The target is a bacterial NifU-like protein involved in Fe-S cluster formation.

Target sequence: MTNNTPSENSPRPPEDDPLFGRMNDPTAAAVIKGGCGDEMEFYLYIQNDRIVDIRYYTEGCDNTRASAQAVARRAKGLAITDALAISAGDIIRSGECDPAAGRHCAILAVTTFYRAVADYLLMP

Starting binder sequence: MRKISREEARELARFFARTARELLRFFGPDDEDVRFFLSVFSEIMERIDEENGNGDEALEAFLAA

Structure prediction before any mutation:
């Protein structure tokens, strides 16, 4: 079986996802540890209230990585107010994570993202 | 220095409320992850109230949604 098989399957770990990783000098960031021990990190680069770039990092399970990726891909390029419309329900319904086993992962990802946005809006 | 406006606080609360209602509909009020989501929202509302007193407006938007 060749390595570069298309990633149609269940959420694949995003080894080569350009949005995976941490960001130096982000405009805003948040880190939250979920109940299962997974830690979720979001890093935002915001200009003129628009998310110009976004990164996520987690050492969590495949569902956690897929959920973070789904949030990041939706948020990149959006104005803050449009990006806040991203909901955990949307992630779950999309099939990007397991709709049963990945529910808490989707919630963790959206919660962490919302917190990063809130921290930006509340910066002194 | 950036301060969240009253309108921005209401909008943040509205989107939190939308997600919360979806989660409550799907999982119920006793779900541990739903409670966690709401606790983060409460923390953010406290920070808004501390900075400029817009927490009441955000809470009103949350309850109205």
């Amino acid at each position: 079986m060749t390595n570069n098989t298309p990633s149609e399957n269940s959420p694949r770990p995003p080894e080569d996802d350009p949005l995976f990783g941490r960001m130096n000098d982000p405009t805003a960031a948040a880190v939250i540890k979920g109940g299962c021990g997974d830690e979720m990190e979001f890093y935002l680069y915001i200009q003129n209230d628009r998310i110009v770039d976004i990164r996520y990092y987690t050492e969590g399970c495949d569902n956690t990585r897929a959920s973070a990726q789904a949030v990041a891909r939706r948020a990149k390029g959006l104005a803050i107010t449009d990006a806040l419309a991203i909901s955990a329900g949307d992630i779950i319904r999309s099939g990007e994570c397991d709709p049963a086993a990945g529910r808490h992962c989707a919630i963790l990802a959206v919660t962490t993202f919302y917190r990063a946005v809130a921290d930006y809006l509340l910066m002194p | 220095m950036r301060k969240i406006s009253r309108e921005e606080a209401r909008e943040l609360a509205r989107f939190f409320a939308r997600t919360a209602r979806e989660l409550l509909r799907f999982f119920g009020p006793d779900d541990e992850d739903v409670r966690f989501f709401l606790s983060v929202f409460s923390e953010i509302m406290e920070r808004i109230d501390e900075e400029n007193g817009n927490g009441d407006e955000a809470l009103e938007a949350f309850l109205a949604a």

All structures and changes in binding described here are computed predictions, not experimental observations.

The first design combines R2V and E22L, and is predicted to bind far worse than the starting binder. The binder's Arg2 only grazes the target, but its Glu22, in the first helix, hydrogen bonds to the target's Ser87 and forms a salt bridge with Arg93. Leucine can do neither, which may explain the loss, though the variant cannot be placed reliably and either mutation could be responsible. The starting binder remains the running best.

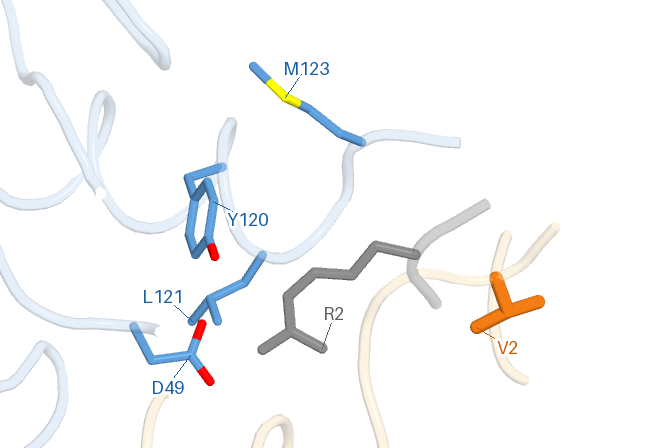
R2V laid onto the earlier pose near the target's Asp49, Tyr120, Leu121 and Met123, with the old side chain gray, the new one orange and target residues blue. The close-ups each come from a single predicted structure, whose polar contacts are dashed; the text counts only contacts that most of the models share.

With M1P and E51Q, predicted binding is improved. The binder's Pro1 rests against the target's Pro124, as methionine did. In the second helix, Glu51 only brushed the target's Leu122, whereas Gln51 lies against it and hydrogen bonds to its backbone. An amide can donate a hydrogen bond that a carboxylate cannot, a plausible source of the gain, although the mutations are not tested separately. Both are carried forward.

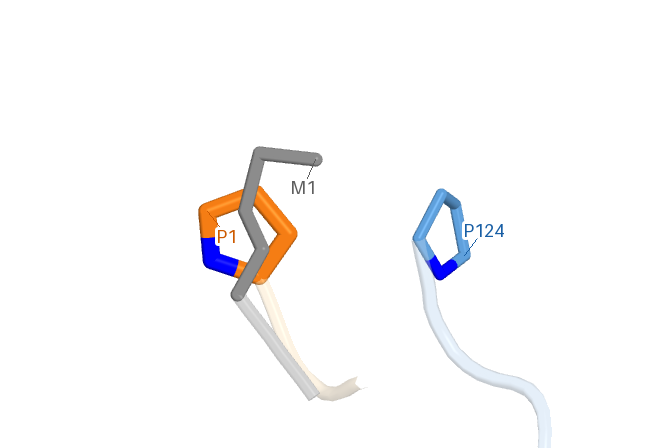
M1P beside the target's Pro124.

Adding E22Y and E32S gives a poorer predicted binder than the running best. Tyrosine leans on the target's Gly89 but gives up glutamate's bonds to Ser87 and Arg93. The binder's position 32 makes no lasting contact either way, so the lost polar bonds are the likelier cause. Neither mutation is kept.

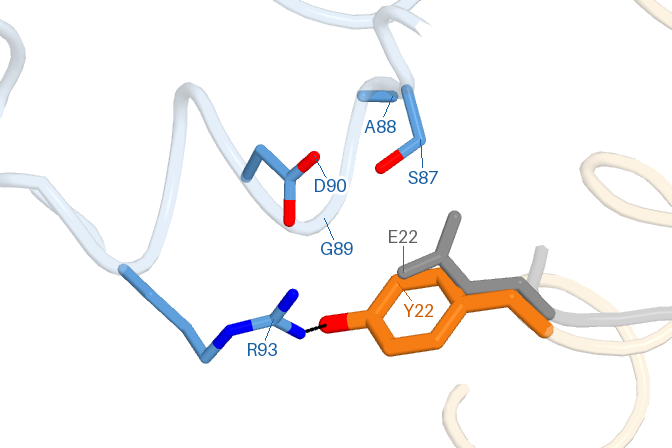
E22Y among the target's Ser87, Ala88, Gly89, Asp90 and Arg93.

The pairing of E8Q and D33W is strongly disfavored by the calculation. The binder's Glu8 touches the target's Leu121 and sits near the similarly charged Asp49, while Asp33, in the binder's second helix, fits against the target's His104 and Ile107. Tryptophan may be too bulky for that spot, but with no dependable model of the complex this is a guess. The design is dropped.

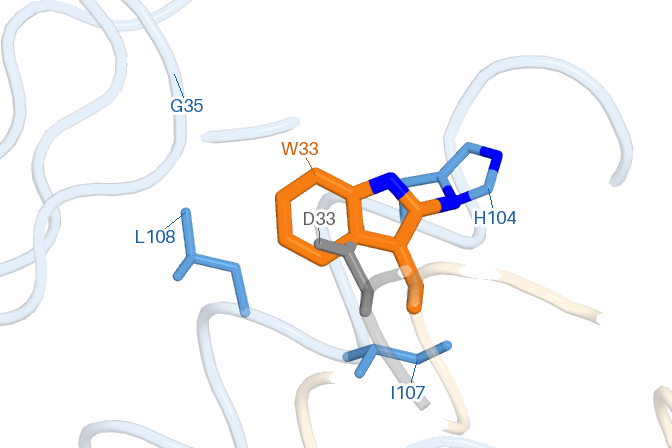
D33W with the target's Gly35, His104, Ile107 and Leu108.

R2Y together with E22S is expected to reduce affinity. In the running best, the binder's Arg2 forms a salt bridge with the target's Asp49, lies against Tyr120 and Leu121, and shares a backbone hydrogen bond with Met123. Tyrosine holds none of these contacts, and Ser22 keeps neither of glutamate's bonds to the target's Ser87 and Arg93. Each mutation removes a charge pair, so both may contribute, and both are discarded.

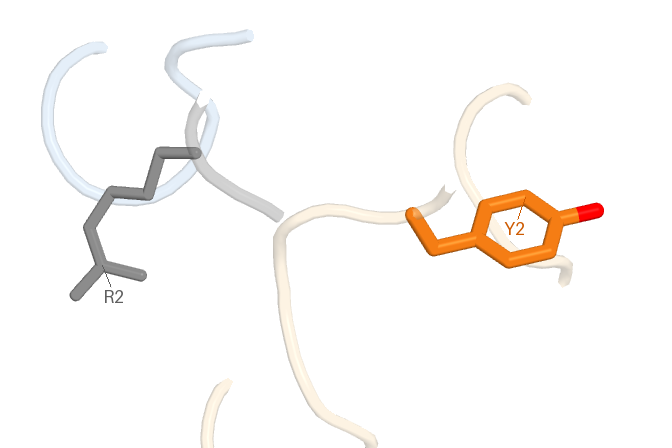
R2Y with the old binder laid onto the new pose, where no target residue is close enough to be drawn.

When R2Y is paired with V40A, predicted binding is sharply reduced, and the running best stands. Besides removing the arginine, this design shortens the binder's Val40, which sits against the target's Thr111 and might leave a gap as alanine. No trustworthy pose emerges, so the two effects cannot be separated.

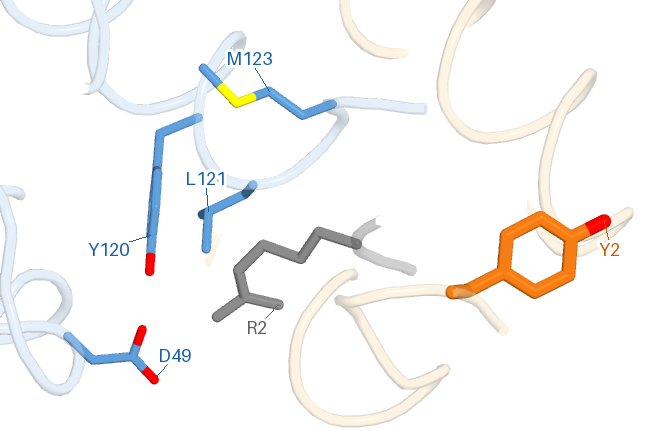
R2Y laid onto the earlier pose near the target's Asp49, Tyr120, Leu121 and Met123.

The single mutation N52L is favored by the calculation and joins the running best. Neither side chain makes persistent contact with the target. Elsewhere, the binder's Phe27 gains contact with the target's His104, and Arg2 loses its backbone bond to the target's Met123. The contacts do not explain the gain well. Leucine suits a helix better than asparagine, so it may steady the binder's second helix.

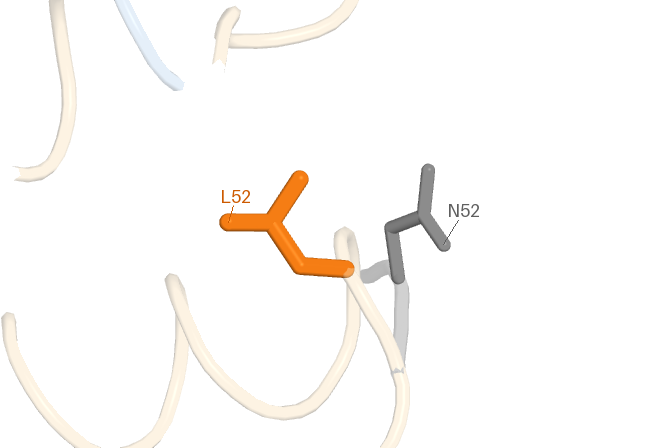
N52L, with no target residue close enough to be drawn.

A design carrying T19I and E43Q is a much poorer predicted binder. The binder's Thr19 hydrogen bonds to the target's Tyr114, and Glu43 forms a salt bridge with the target's Arg115. Isoleucine lacks the hydroxyl, glutamine lacks the charge, and each now only skims its former partner. Some packing is gained along the second helix and some lost along the first, but the missing polar bonds seem the best explanation. Both mutations are set aside.

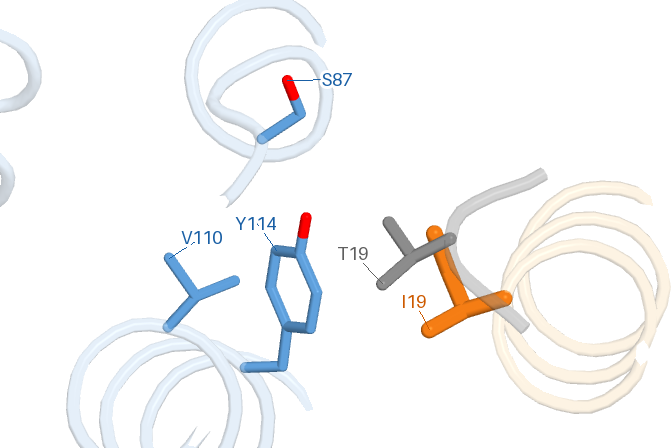
T19I near the target's Ser87, Val110 and Tyr114.

F26M and F27Y, neighbors in the binder's first helix, are together predicted to bind better. Phe26 hardly reached the target's Arg103, while the more flexible methionine settles against Gly89 and Ile92. Tyr27 keeps phenylalanine's contact with the target's Arg103 and exchanges His104 and Ile107 for Ile92. The binder's Thr19 and Leu23 also gain packing, though Asp31 loses a hydrogen bond to the target's His104. A closer fit around Ile92 may be what helps, and the pair is carried forward.

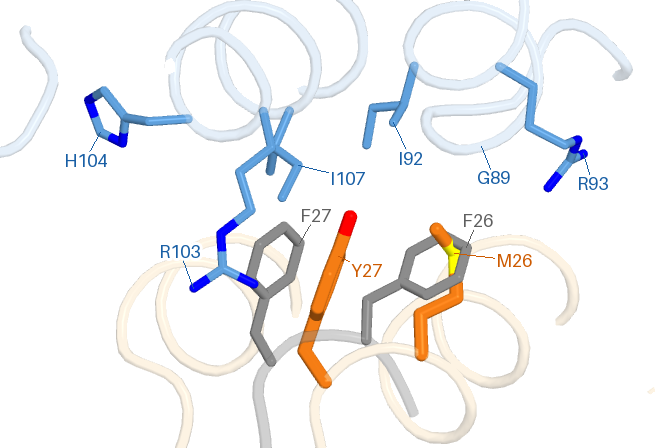
F26M and F27Y with the target's Gly89, Ile92, Arg93, Arg103, His104 and Ile107.

With D33G and Q51W, the calculation strongly disfavors the design. The binder's Asp33 by now forms a salt bridge with the target's Arg103, hydrogen bonds to His104 and nestles against Ile107. Glycine retains only a faint touch on Ile107. Trp51 reaches the target's Pro124 but abandons glutamine's hydrogen bond and packing at Leu122. Losing polar anchors at both ends of the second helix probably accounts for the drop, and neither mutation is kept.

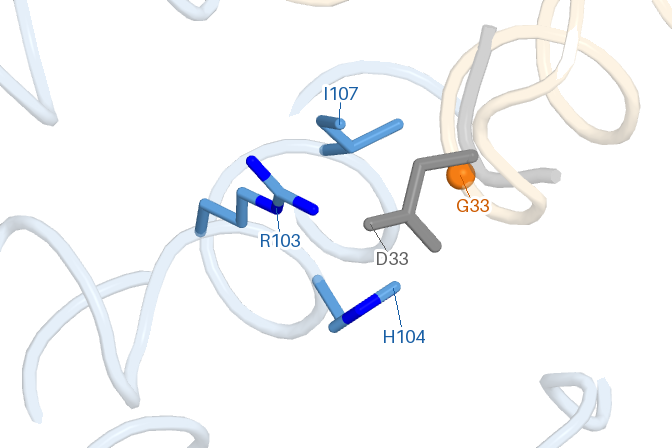
D33G beside the target's Arg103, His104 and Ile107.

Predicted binding is reduced by F16V and R18Y. The binder's Val16 still meets the target's Tyr114, though with less surface to offer than phenylalanine. Tyr18 rests on the target's Ser87, where arginine only brushed Ala85, and Glu8 loses contact with the target's Leu121. The smaller side chain at 16 may be the cost, but the contacts do not settle it. The running best is unchanged.

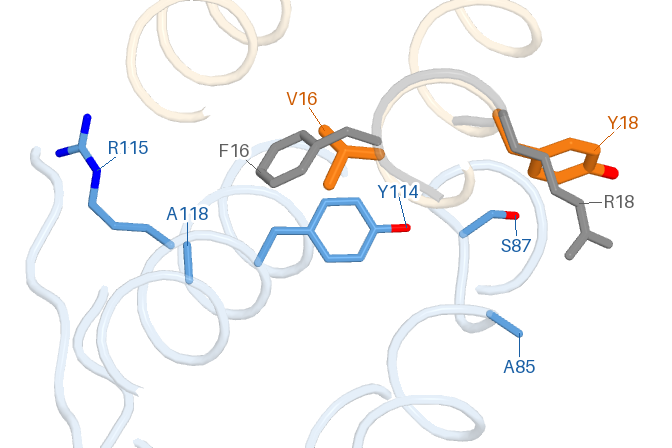
F16V and R18Y with the target's Ala85, Ser87, Tyr114, Arg115 and Ala118.

The design with F15L and F37K is predicted to bind far worse and is dropped. The binder's Leu15 keeps contact with the target's Leu84 but not Ala85. Phe37 lay against the target's Thr111 and Tyr114, whereas lysine only grazes Ile107, Val110 and Thr111, and Thr19 loses its hydrogen bond to the target's Tyr114. A charged chain in place of a ring on this largely nonpolar surface is the likelier culprit.

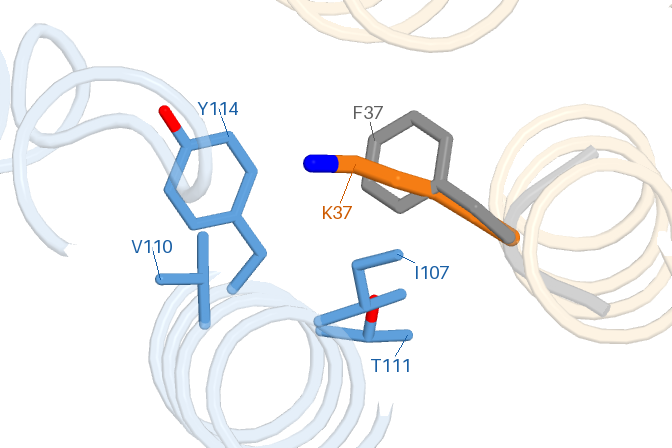
F37K facing the target's Ile107, Val110, Thr111 and Tyr114.

On its own, T19N is expected to reduce affinity. Asparagine preserves the hydrogen bond to the target's Tyr114, adds one to the backbone of Ala88 and touches Ser87. However, threonine's packing against Tyr114 goes, as do the hydrogen bonds from the binder's Glu22 to the target's Ser87 and Gly89. In this setting the new bond seems to come at a neighbor's expense, so Thr19 stays.

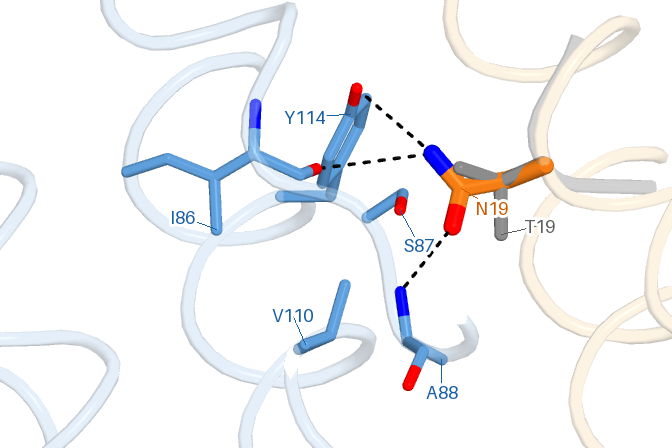
T19N among the target's Ile86, Ser87, Ala88, Val110 and Tyr114.

I48V leaves predicted binding essentially unchanged. Both side chains, in the binder's second helix, rest against the target's Leu122, so isoleucine's extra carbon appears to matter little. The running best keeps Ile48.

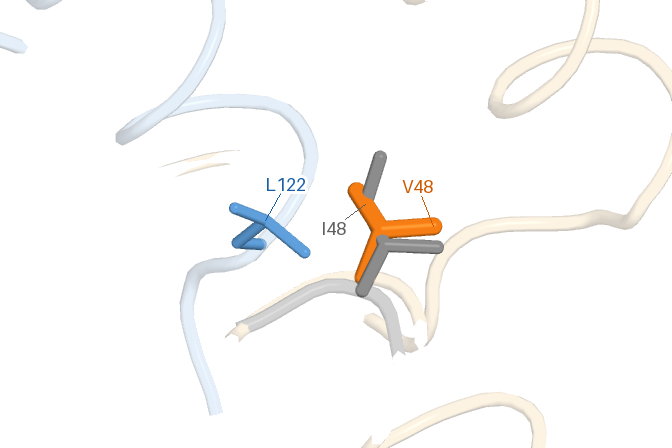
I48V against the target's Leu122.

D31L is neither clearly favored nor disfavored by the calculation. In the loop between the binder's helices, Asp31 forms a salt bridge with the target's Arg103, and leucine lies along that arginine instead. The binder's Phe36 also loses contact with the target's Leu108. Packing on arginine's hydrocarbon stem may roughly compensate for the charge pair, but the mutation is not adopted.

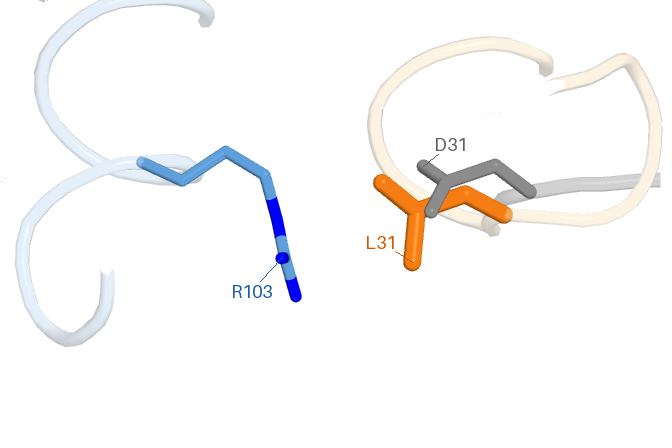
D31L beside the target's Arg103.

F15G yields a better predicted binder and becomes part of the running best. The binder's Phe15 covered the target's Leu84 and Ala85, while glycine scarcely reaches Leu84 and Tyr114. Its neighbors pick up contacts: Arg18 hydrogen bonds to the backbone of the target's Leu84 and rests on Ala85, and Thr19 bonds to the backbone of the target's Ala88. Glycine usually weakens a helix, but removing the ring may let this one sit closer to the target's backbone.

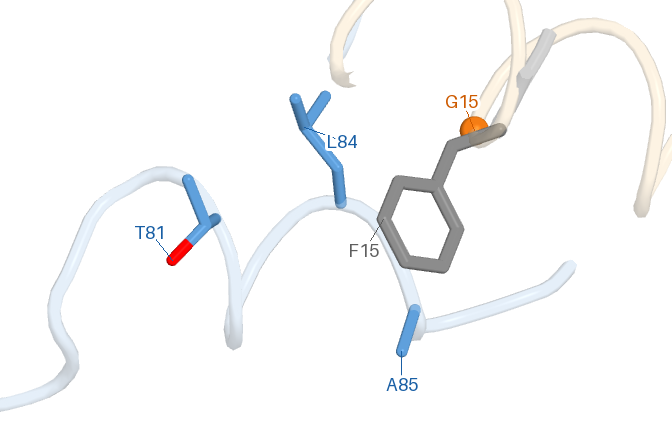
F15G near the target's Thr81, Leu84 and Ala85.

With R10T and T19N, predicted binding is about the same as for the running best. The binder's position 10 stays clear of the target. Asn19 keeps the bonds to the target's Ala88 and Tyr114 and adds one to the backbone of Ile86, but again gives up packing against Tyr114, and Glu22 loses its bond to the target's Gly89. Glu22 keeps its bond to Ser87 this time, which may be why the trade is more even, though R10T could also contribute. Neither mutation is kept.

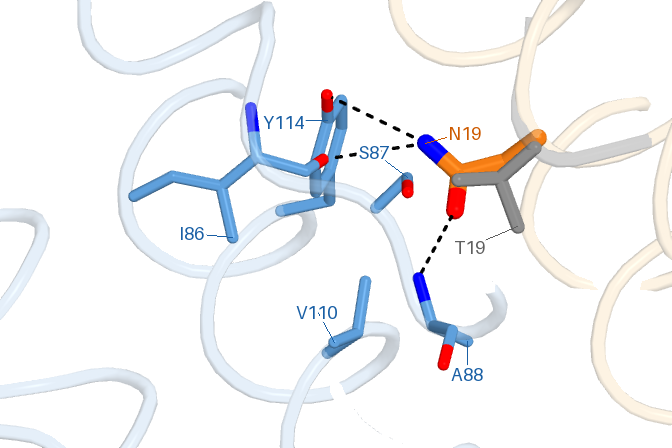
T19N with the target's Ile86, Ser87, Ala88, Val110 and Tyr114.

The best design overall carries M1P, F15G, F26M, F27Y, E51Q and N52L. It is predicted to bind far better than the start, and its interface is modelled with confidence.

Final binder sequence: PRKISREEARELARGFARTARELLRMYGPDDEDVRFFLSVFSEIMERIDEQLGNGDEALEAFLAA

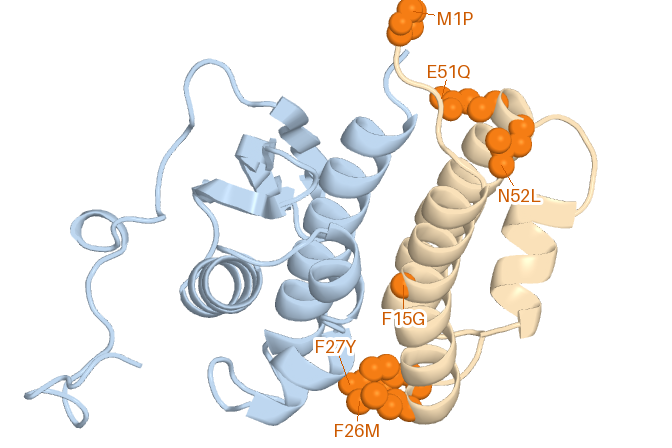
The whole final complex, with the target pale blue, the binder pale orange and side chains that differ from the start as orange spheres.

For this target, the predictions favor a nonpolar center surrounded by specific polar bonds. In the center, the binder's aromatic Phe16, Phe36 and Phe37, with Val40, cover the target's Leu108, Thr111 and Tyr114. The binder's Ile4, Leu12, Ile44 and Ile48 supply aliphatic contacts around the target's Ala118, Leu121 and Leu122, and valine serves about as well at 48.

Around that center, the calculations favor acidic residues at binder positions 22, 33 and 43, facing the target's Arg93, Arg103 and Arg115, respectively. They also favor keeping Arg2, a threonine at 19 that both bonds to and lies against the target's Tyr114, and a glutamine at 51 that reaches the backbone of the target's Leu122. Glycine is preferred over phenylalanine at 15, methionine and tyrosine work as a pair at 26 and 27, and leucine helps at 52 without touching the target. Position 31 accepts either aspartate or leucine.

The changes to avoid are removing the acids at 22, 33 or 43, placing a charge at 37, and shrinking the central side chains at 16 or 40. These warnings all come from paired mutations, so they are less certain than the predictions for single changes.